# Mutating a nanobody against a Saganbacteria four helix bundle protein

The target was a four helix bundle protein from Saganbacteria, with the sequence: MTNHNLPKVFDLRERLMRFSINVLSICRFLPQIHEGDVIRRQLARSGTAIGANFEEADGALTKKDFINKVAIARKEAKETIYWLKLAKNTFSLNDYIDLQINETDEVIRILSTILKKSGYKFRM

The starting nanobody, numbered sequentially along its chain, was: QVQLVESGGGLVQAEGSLRLSCLVSGDIGDLYYMGWYRQAPGKQREFVARIYNRGKTEYADSVRGRFTISKDNSKKTLYLQMGSLQPEDTAVYYCRLLTIRDYWGQGTQVTVSS

Modelled complex:
């Protein structure tokens, strides 16, 4: 991983930990009704999975395993945007959820760049 | 516990300048924006400017080119540099911090005399 033009992996790990904390904070704000419970569970799972998979990638012993774990983290980030948008549209949440949506999009872009520089071919 | 304290308001002649400050206390995390809003007598509170934690700025059309928002992370202070002030800029100016919670200061009066 050290040879993949990724000079800020250390900063990204910290950023993804904070990302997870912020997602869990949003989950706590969701209404305690059935719709909120569904979204809360899915959002918490997908949002925290991003950092967890990146931690596994950071510890990978092979390039193939690294690429696979980053790809999974990126997939979880795309799912997280869906749950955030669903929460926003279901509950008319304030601007803070837009901040998290924008941060998730930035995370997706970072992870995509890492994959592209590692030789990963994106499917369309 | 987060607190916002504005300062720097006052009376100034048209075409003059003022610098507003907003001191932030407490832990605000890494995902937020800060901003300035204003409310003139008899009008609704309106957006003036905001700055995101990572530095992106946005301005209302009415102040673009005349006002500059900035922050100093080491001093935990948000600034609004207001130039080319006009009587229409007269209002109470409020500091806002949006985190998972929405925080507002008590406001500082800016009065621009013609």
């Amino acid at each position: 991983m050290t040879n993949h033009n990724l000079p800020k992996v250390f900063d990204l790990r910290e950023r993804l930990m904070r990302f997870s904390i912020n997602v869990l904070s949003i989950c706590r704000f969701l209404p305690q009704i059935h719709e909120g419970d569904v979204i809360r569970r899915q959002l918490a799972r997908s949002g925290t999975a991003i950092g967890a998979n990146f931690e596994e990638a950071d510890g990978a012993l092979t390039k193939k395993d690294f690429i696979n774990k980053v790809a999974i983290a990126r997939k979880e980030a795309k799912e997280t945007i869906y749950w955030l948008k669903l929460a926003k549209n279901t509950f008319s949440l304030n601007d803070y959820i837009d901040l998290q949506i924008n941060e998730t999009d930035e995370v997706i872009r970072i992870l995509s760049t890492i994959l592209k520089k590692s030789g990963y071919k994106f499917r369309m | 516990q987060v607190q916002l304290v504005e300062s720097g308001g006052g009376l100034v002649q048209a075409e003059g300048s003022l610098r507003l400050s907003c001191l932030v206390s407490g832990d605000i995390g890494d995902l937020y924006y800060m901003g300035w809003y204003r409310q003139a007598p008899g009008k609704q509170r309106e957006f003036v400017a905001r700055i995101y934690n990572r530095g992106k700025t946005e301005y209302a059309d009415s102040v673009r080119g005349r006002f500059t928002i900035s922050k100093d992370n080491s001093k935990k202070t948000l600034y609004l540099q207001m130039g080319s002030l006009q009587p229409e800029d007269t209002a109470v100016y409020y500091c806002r911090l949006l985190t998972i919670r929405d925080y507002w200061g008590q406001g500082t009066q800016v009065t621009v005399s013609s």

All structures and binding effects described here were computed, and would need confirmation by experiment.

## Round 1: T99I

The predicted effect of T99I was to lower affinity. In the binder's CDR3, T99 had only grazed target Y96, and with isoleucine the complex could not be modelled reliably. The mutation replaced a hydroxyl with a larger nonpolar group, but so marginal a contact did not explain the loss. The starting design remained the current lead.

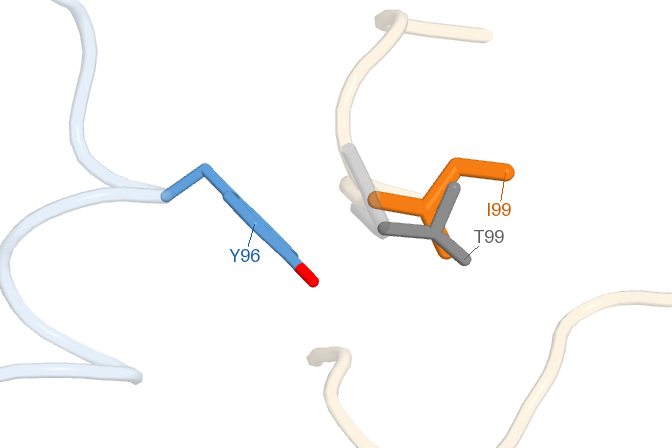
T99I beside target Y96, with the old side chain in gray, the new one in orange and the target residue in blue. Throughout, dashed lines are the polar contacts of just the one model drawn; the description keeps to bonds found in a majority of the models.

## Round 2: L98M

Introducing L98M left the computed affinity about the same. Binder L98, in CDR3, had rested against target D95, whereas methionine brushed target N94, D95 and L99. A flexible nonpolar side chain of similar size seemed an adequate substitute, but it was not adopted.

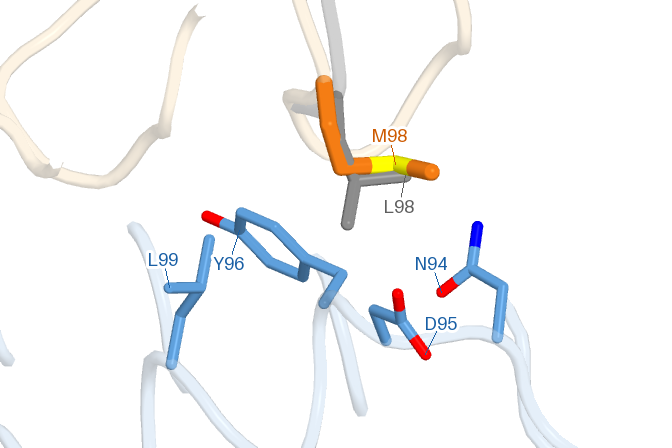
L98M with target N94, D95, Y96 and L99.

## Round 3: D30E/L31M/R50W/R54D

What D30E/L31M/R50W/R54D did to predicted binding was leave it essentially as it stood. In CDR1, binder D30 had packed against target R18 and hydrogen-bonded to N22, while the longer glutamate lay against target I21. Binder L31 had contacted target N22, Y96, L99 and Q100; methionine met N22 and E103 and formed a backbone hydrogen bond with Y96. In CDR2, neither residue at position 50 engaged the target steadily, and R54D removed both a salt bridge to target E103 and a like-charge approach to R15.

Elsewhere, binder Y33 exchanged its hydrogen bond to target D95 for packing on Y96, and binder T99 and I100 gained backbone hydrogen bonds to target N94. Binder Y52 and I100 lost target L99 and I26, respectively. Gains and losses may have cancelled, and the current lead was kept.

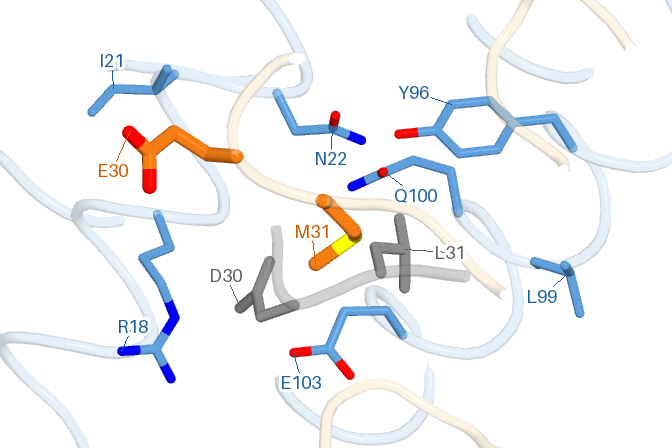
L31M and D30E among target R18, I21, N22, Y96 and E103.

## Round 4: D30S/L31W/Y52L/L98R

With D30S/L31W/Y52L/L98R, predicted affinity fell far below that of the current lead. The variant had no dependable binding geometry. All the replaced residues had been interface contacts: binder D30 and L31 around target N22, binder Y52 on target L99, and binder L98 on target D95. Arginine might in principle have paired with that aspartate, but no mutation's effect could be separated from the others.

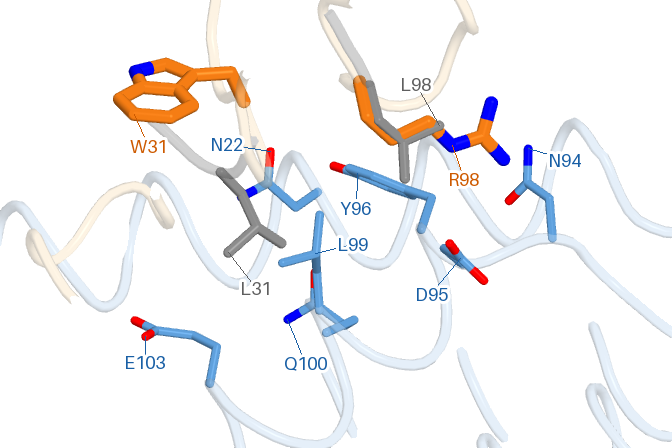
L98R and L31W laid onto the earlier design's pose, near target N22, D95, Y96 and L99.

## Round 5: I100H

I100H appeared detrimental to modelled binding. Binder I100, in CDR3, had nestled against target S25, I26, F29 and Y96, a largely hydrophobic patch spanning neighbouring helices. The histidine variant could not be placed with confidence. Its flat, polar ring probably suited this patch less well than a branched hydrocarbon did.

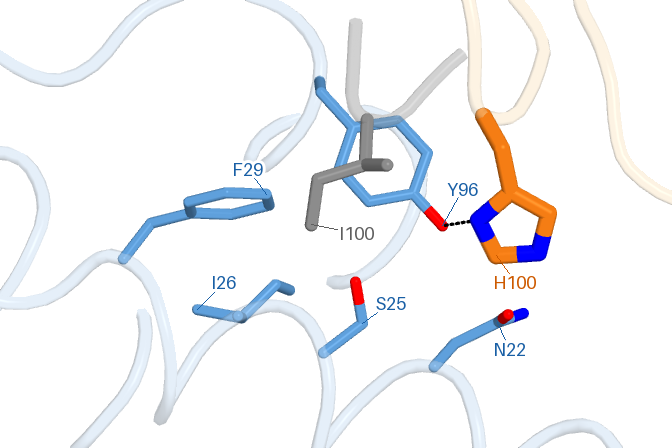
I100H with target S25, I26, F29 and Y96.

## Round 6: L31M

L31M yielded a binder expected to grip the target about as firmly as the current lead. Methionine preserved leucine's contacts with target N22, Y96 and L99 and reached E103 in place of Q100, while binder I100 lost touch with target I26. Similar bulk apparently allowed similar packing, and leucine was retained.

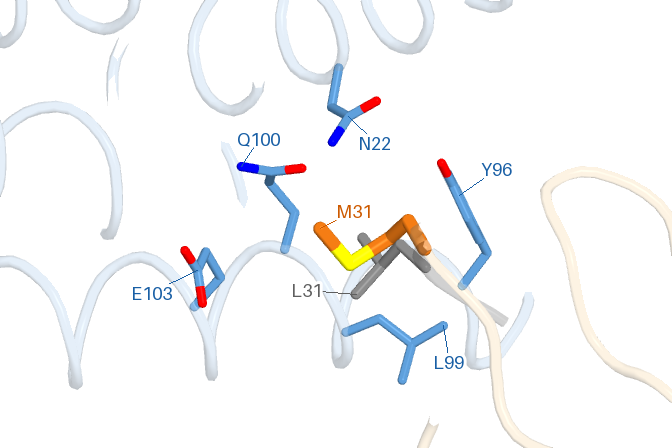
L31M among target N22, Y96, L99, Q100 and E103.

## Round 7: L31F

The computed effect of L31F was a drop in affinity. Leucine had fitted among target N22, Y96, L99 and Q100, but no trustworthy arrangement emerged for phenylalanine. Since methionine had been tolerated, the rigid ring may have been too broad for this space between helices.

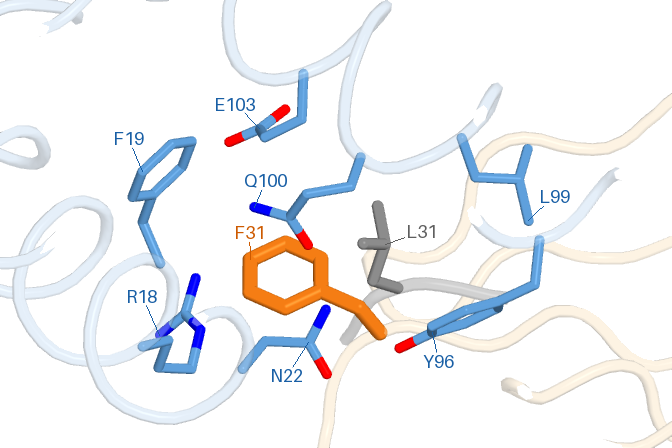
L31F with target residues including N22, Y96, L99 and Q100.

## Round 8: D30L/R96H/L98V/T99M

Introducing D30L/R96H/L98V/T99M lowered predicted affinity and left the binding mode uncertain. Leucine at binder position 30 lacked the polar side chain of the aspartate that had bonded to target N22, and valine shortened binder L98, which had leaned on target D95. Binder R96 and T99 had only skimmed target D95 and Y96, respectively. Any of these mutations could have contributed.

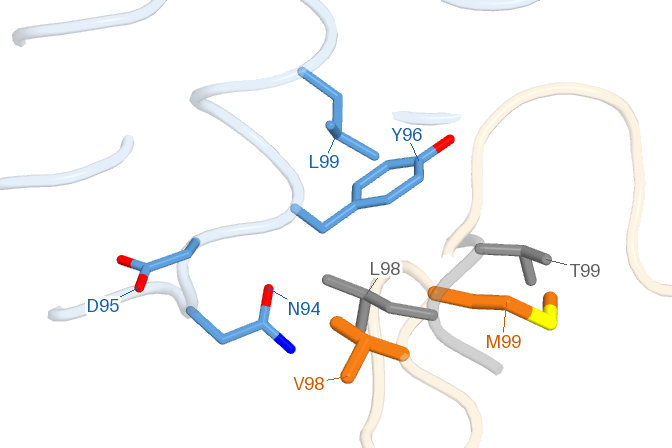
L98V and T99M beside target N94, D95, Y96 and L99.

## Round 9: L98A

What L98A did to modelled binding was weaken it. No reliable complex was obtained, but a methyl group would probably fall short of target D95, where leucine had packed. Together with the neutral methionine substitution, this suggested that binder position 98 needed some reach.

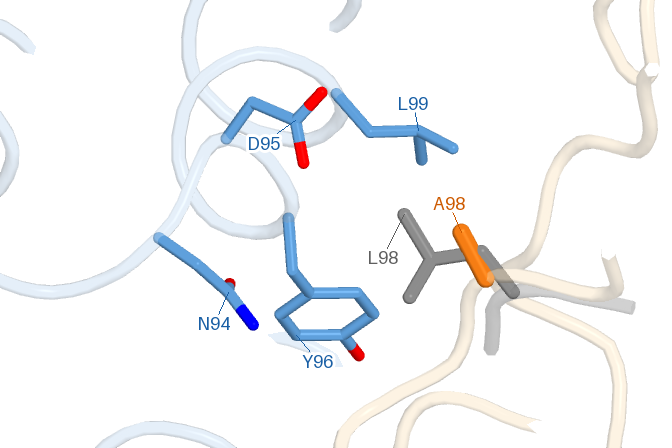
L98A with target N94, D95, Y96 and L99.

## Round 10: Y32K/Y33A/R54S/L98Y

With Y32K/Y33A/R54S/L98Y, predicted affinity was neither clearly raised nor lowered. Binder Y32, in CDR1, had scarcely reached target L99, whereas lysine lay along Y96, L99 and Q100 and hydrogen-bonded to Q100. Y33A gave up a hydrogen bond to target D95 and most of its contact with L99, R54S lost the salt bridge to target E103, and L98Y moved its packing from target D95 to L99.

The binder also shifted, so that its D30 left target R18 and N22 and its L31 left target N22. The new contacts may have offset these losses, but the current lead was unchanged.

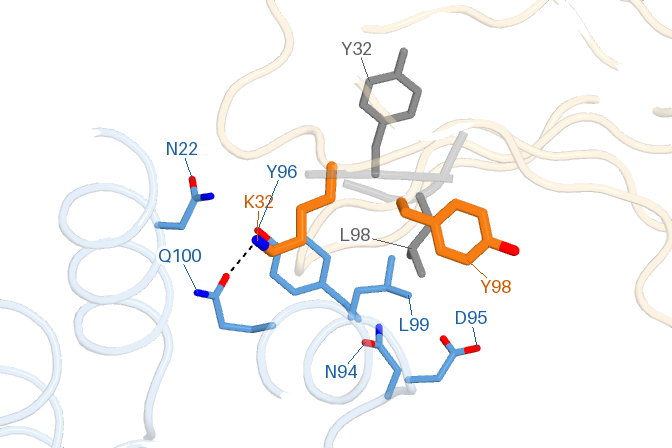
Y32K and L98Y near target D95, Y96, L99 and Q100.

## Round 11: L31W

L31W appeared harmful to predicted binding. Leucine's seat among target N22, Y96, L99 and Q100 gave way to a poorly defined complex. The result echoed that of phenylalanine and supported the inference that binder position 31 accommodated aromatic rings badly.

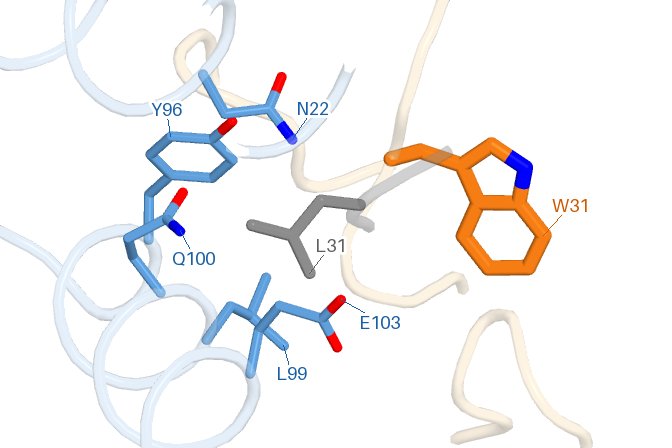
L31W laid onto the earlier design's pose, among target N22, Y96, L99, Q100 and E103.

## Round 12: Y32F/Y33A/R54L/I100A

Y32F/Y33A/R54L/I100A yielded a binder predicted to hold the target far less firmly than the current lead, with no convincing placement. Y32F altered a residue with little contact, while Y33A and R54L removed the groups that had bonded to target D95 and E103. I100A cut back the side chain covering target I26, F29 and Y96. Round 5 made that truncation a plausible contributor, although it was not tested alone.

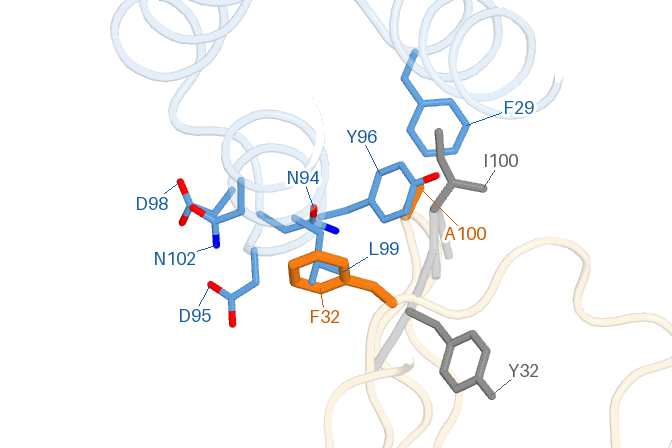
I100A and Y32F laid onto the earlier design's pose, near target F29, Y96 and L99.

## Round 13: Y33A

The predicted effect of Y33A alone was to raise affinity. This CDR1 tyrosine had hydrogen-bonded to target D95 and packed against L99, and alanine kept only the packing. Binder L98 gained contact with target L99, while binder L31 lost target N22. Removing the ring may have let CDR3 settle against the helix, outweighing the lost hydrogen bond. Y33A was carried forward in the current lead.

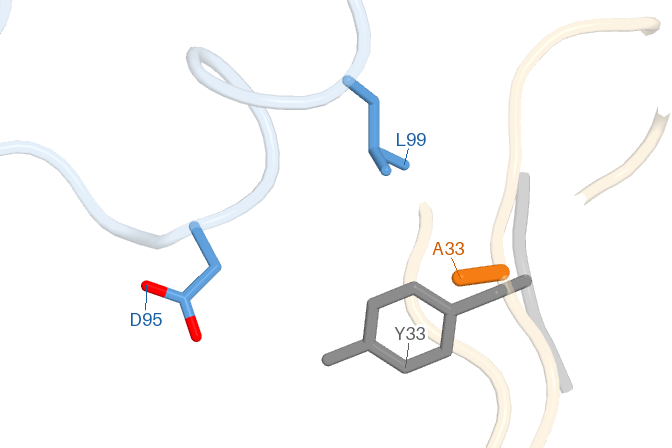
Y33A beside target D95 and L99.

## Round 14: D30G/L31E/Y52L/N53F

Introducing D30G/L31E/Y52L/N53F greatly raised computed affinity. Glycine surrendered the hold of binder D30 on target R18 and N22, merely grazing I21 and N22. Binder E31 took over that site: where leucine had packed against target Y96, L99 and Q100, glutamate lay against R18 and N22, hydrogen-bonded to N22, and made backbone hydrogen bonds with N22 and Y96. Its slender, polar side chain seemed to suit the site despite the nearby negative charge of target E103.

In CDR2, L52 maintained tyrosine's contact with target L99. Binder N53 had lacked a steady partner, whereas F53 covered target Y96, L99 and E103, plausibly burying nonpolar surface that binder L31 had vacated. Salt bridges formed from binder R54 to target E106 and from binder R96 to target D95. Binder L98 gained target N94, although both it and A33 lost target L99. The mutations entered the current lead together, and none could be credited individually.

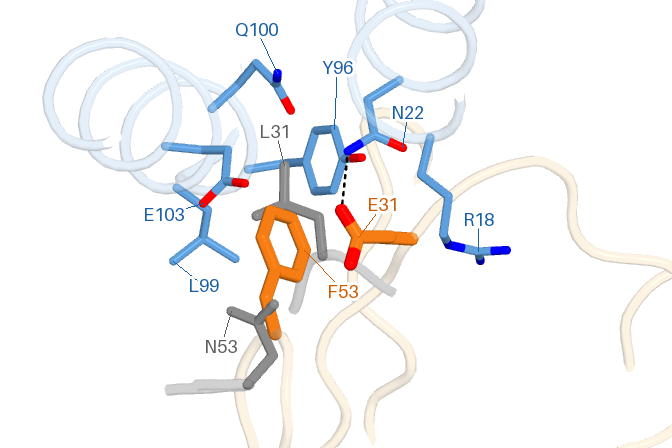
L31E and N53F with target R18, N22, Y96, L99 and E103.

## Round 15: E31D/F53I/L98S/I100L

What E31D/F53I/L98S/I100L did to predicted binding was weaken it severely. Without a credible pose, the causes could only be inferred. Aspartate may have been too short to reproduce binder E31's bonding to target N22, and F53I removed the ring lying on target Y96, L99 and E103. L98S shrank the side chain against target N94, D95 and Y96, while I100L changed the branching against target I26, F29, L93 and Y96. The current lead was retained.

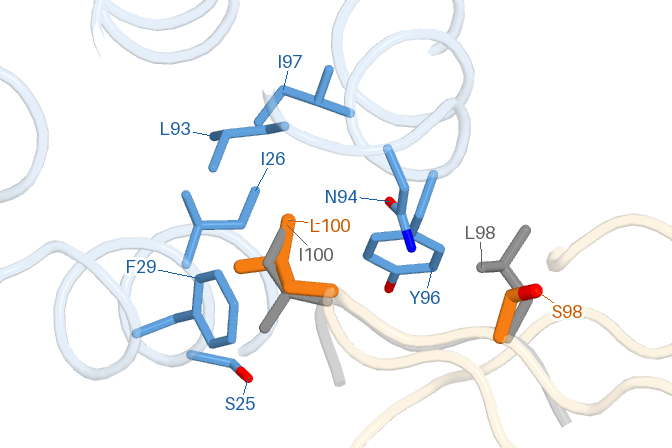
I100L and L98S near target I26, F29, L93, N94 and Y96.

## Round 16: Y32F/L52Y/F53T/R54E

With Y32F/L52Y/F53T/R54E, predicted affinity dropped far below that of the current lead. Y32F lost a faint contact with target Y96, and L52Y lost its packing on target L99. Binder T53 and E54 only brushed target R18, replacing the aromatic packing of F53 and the salt bridges from R54 to target E103 and E106. Binder E31 also lost its hydrogen bonds to target N22 and Y96. Charge reversal beside an acidic patch and removal of the ring could both have dislodged the loops, and the variant was set aside.

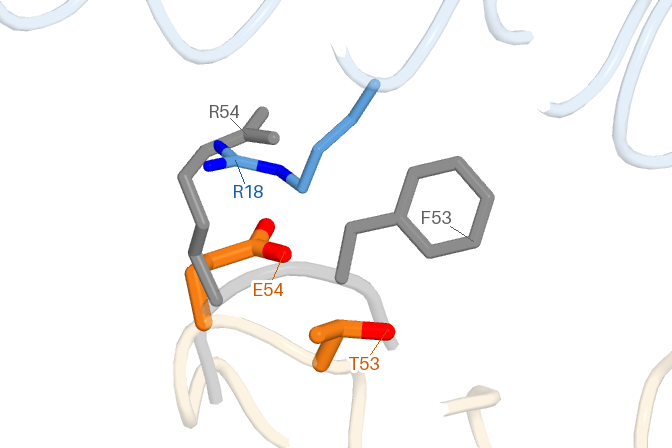
F53T and R54E near target R18, with the old binder laid onto the new pose.

## The resulting design

The best design arose in round 14 and carried D30G/L31E/Y33A/Y52L/N53F. It was predicted to bind far better than the starting nanobody, although its interface was modelled with only moderate confidence.

Its sequence was: QVQLVESGGGLVQAEGSLRLSCLVSGDIGGEYAMGWYRQAPGKQREFVARILFRGKTEYADSVRGRFTISKDNSKKTLYLQMGSLQPEDTAVYYCRLLTIRDYWGQGTQVTVSS

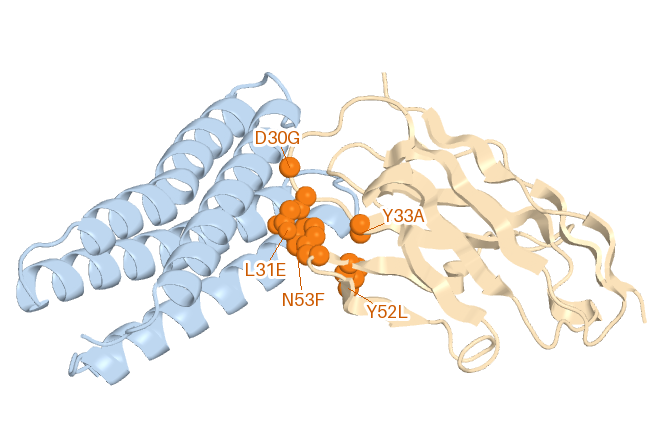
The whole final complex, with the target in pale blue, the binder in pale orange and side chains differing from the start as orange spheres.

## What the predictions favored in a binder

In CDR1, the predictions favored a small residue at binder position 33, the only improvement isolated by a single mutation. The larger gain came from a combination: glycine at 30, glutamate at 31 bonding to target N22, and leucine at 52 and phenylalanine at 53 covering the helix around target L99. Positive charges complemented the target's acids, with binder R50 and R96 pairing with target D95, and binder R54 with target E103 and E106, although earlier combinations had lost R54 without a net penalty.

In CDR3, they favored a side chain with the reach of leucine or methionine at 98, threonine at 99, and isoleucine at 100 on the hydrophobic patch around target I26, F29 and Y96. Backbone hydrogen bonds tied binder T99 and I100 to target N94, and binder R101 rested on target F29.

The choices to avoid, each predicted to weaken binding on its own, were phenylalanine or tryptophan at binder position 31, alanine at 98, isoleucine at 99 and histidine at 100. Replacing binder F53, or reversing the charge of R54 in the final interface, also looked unfavorable, though only on the evidence of combined mutations.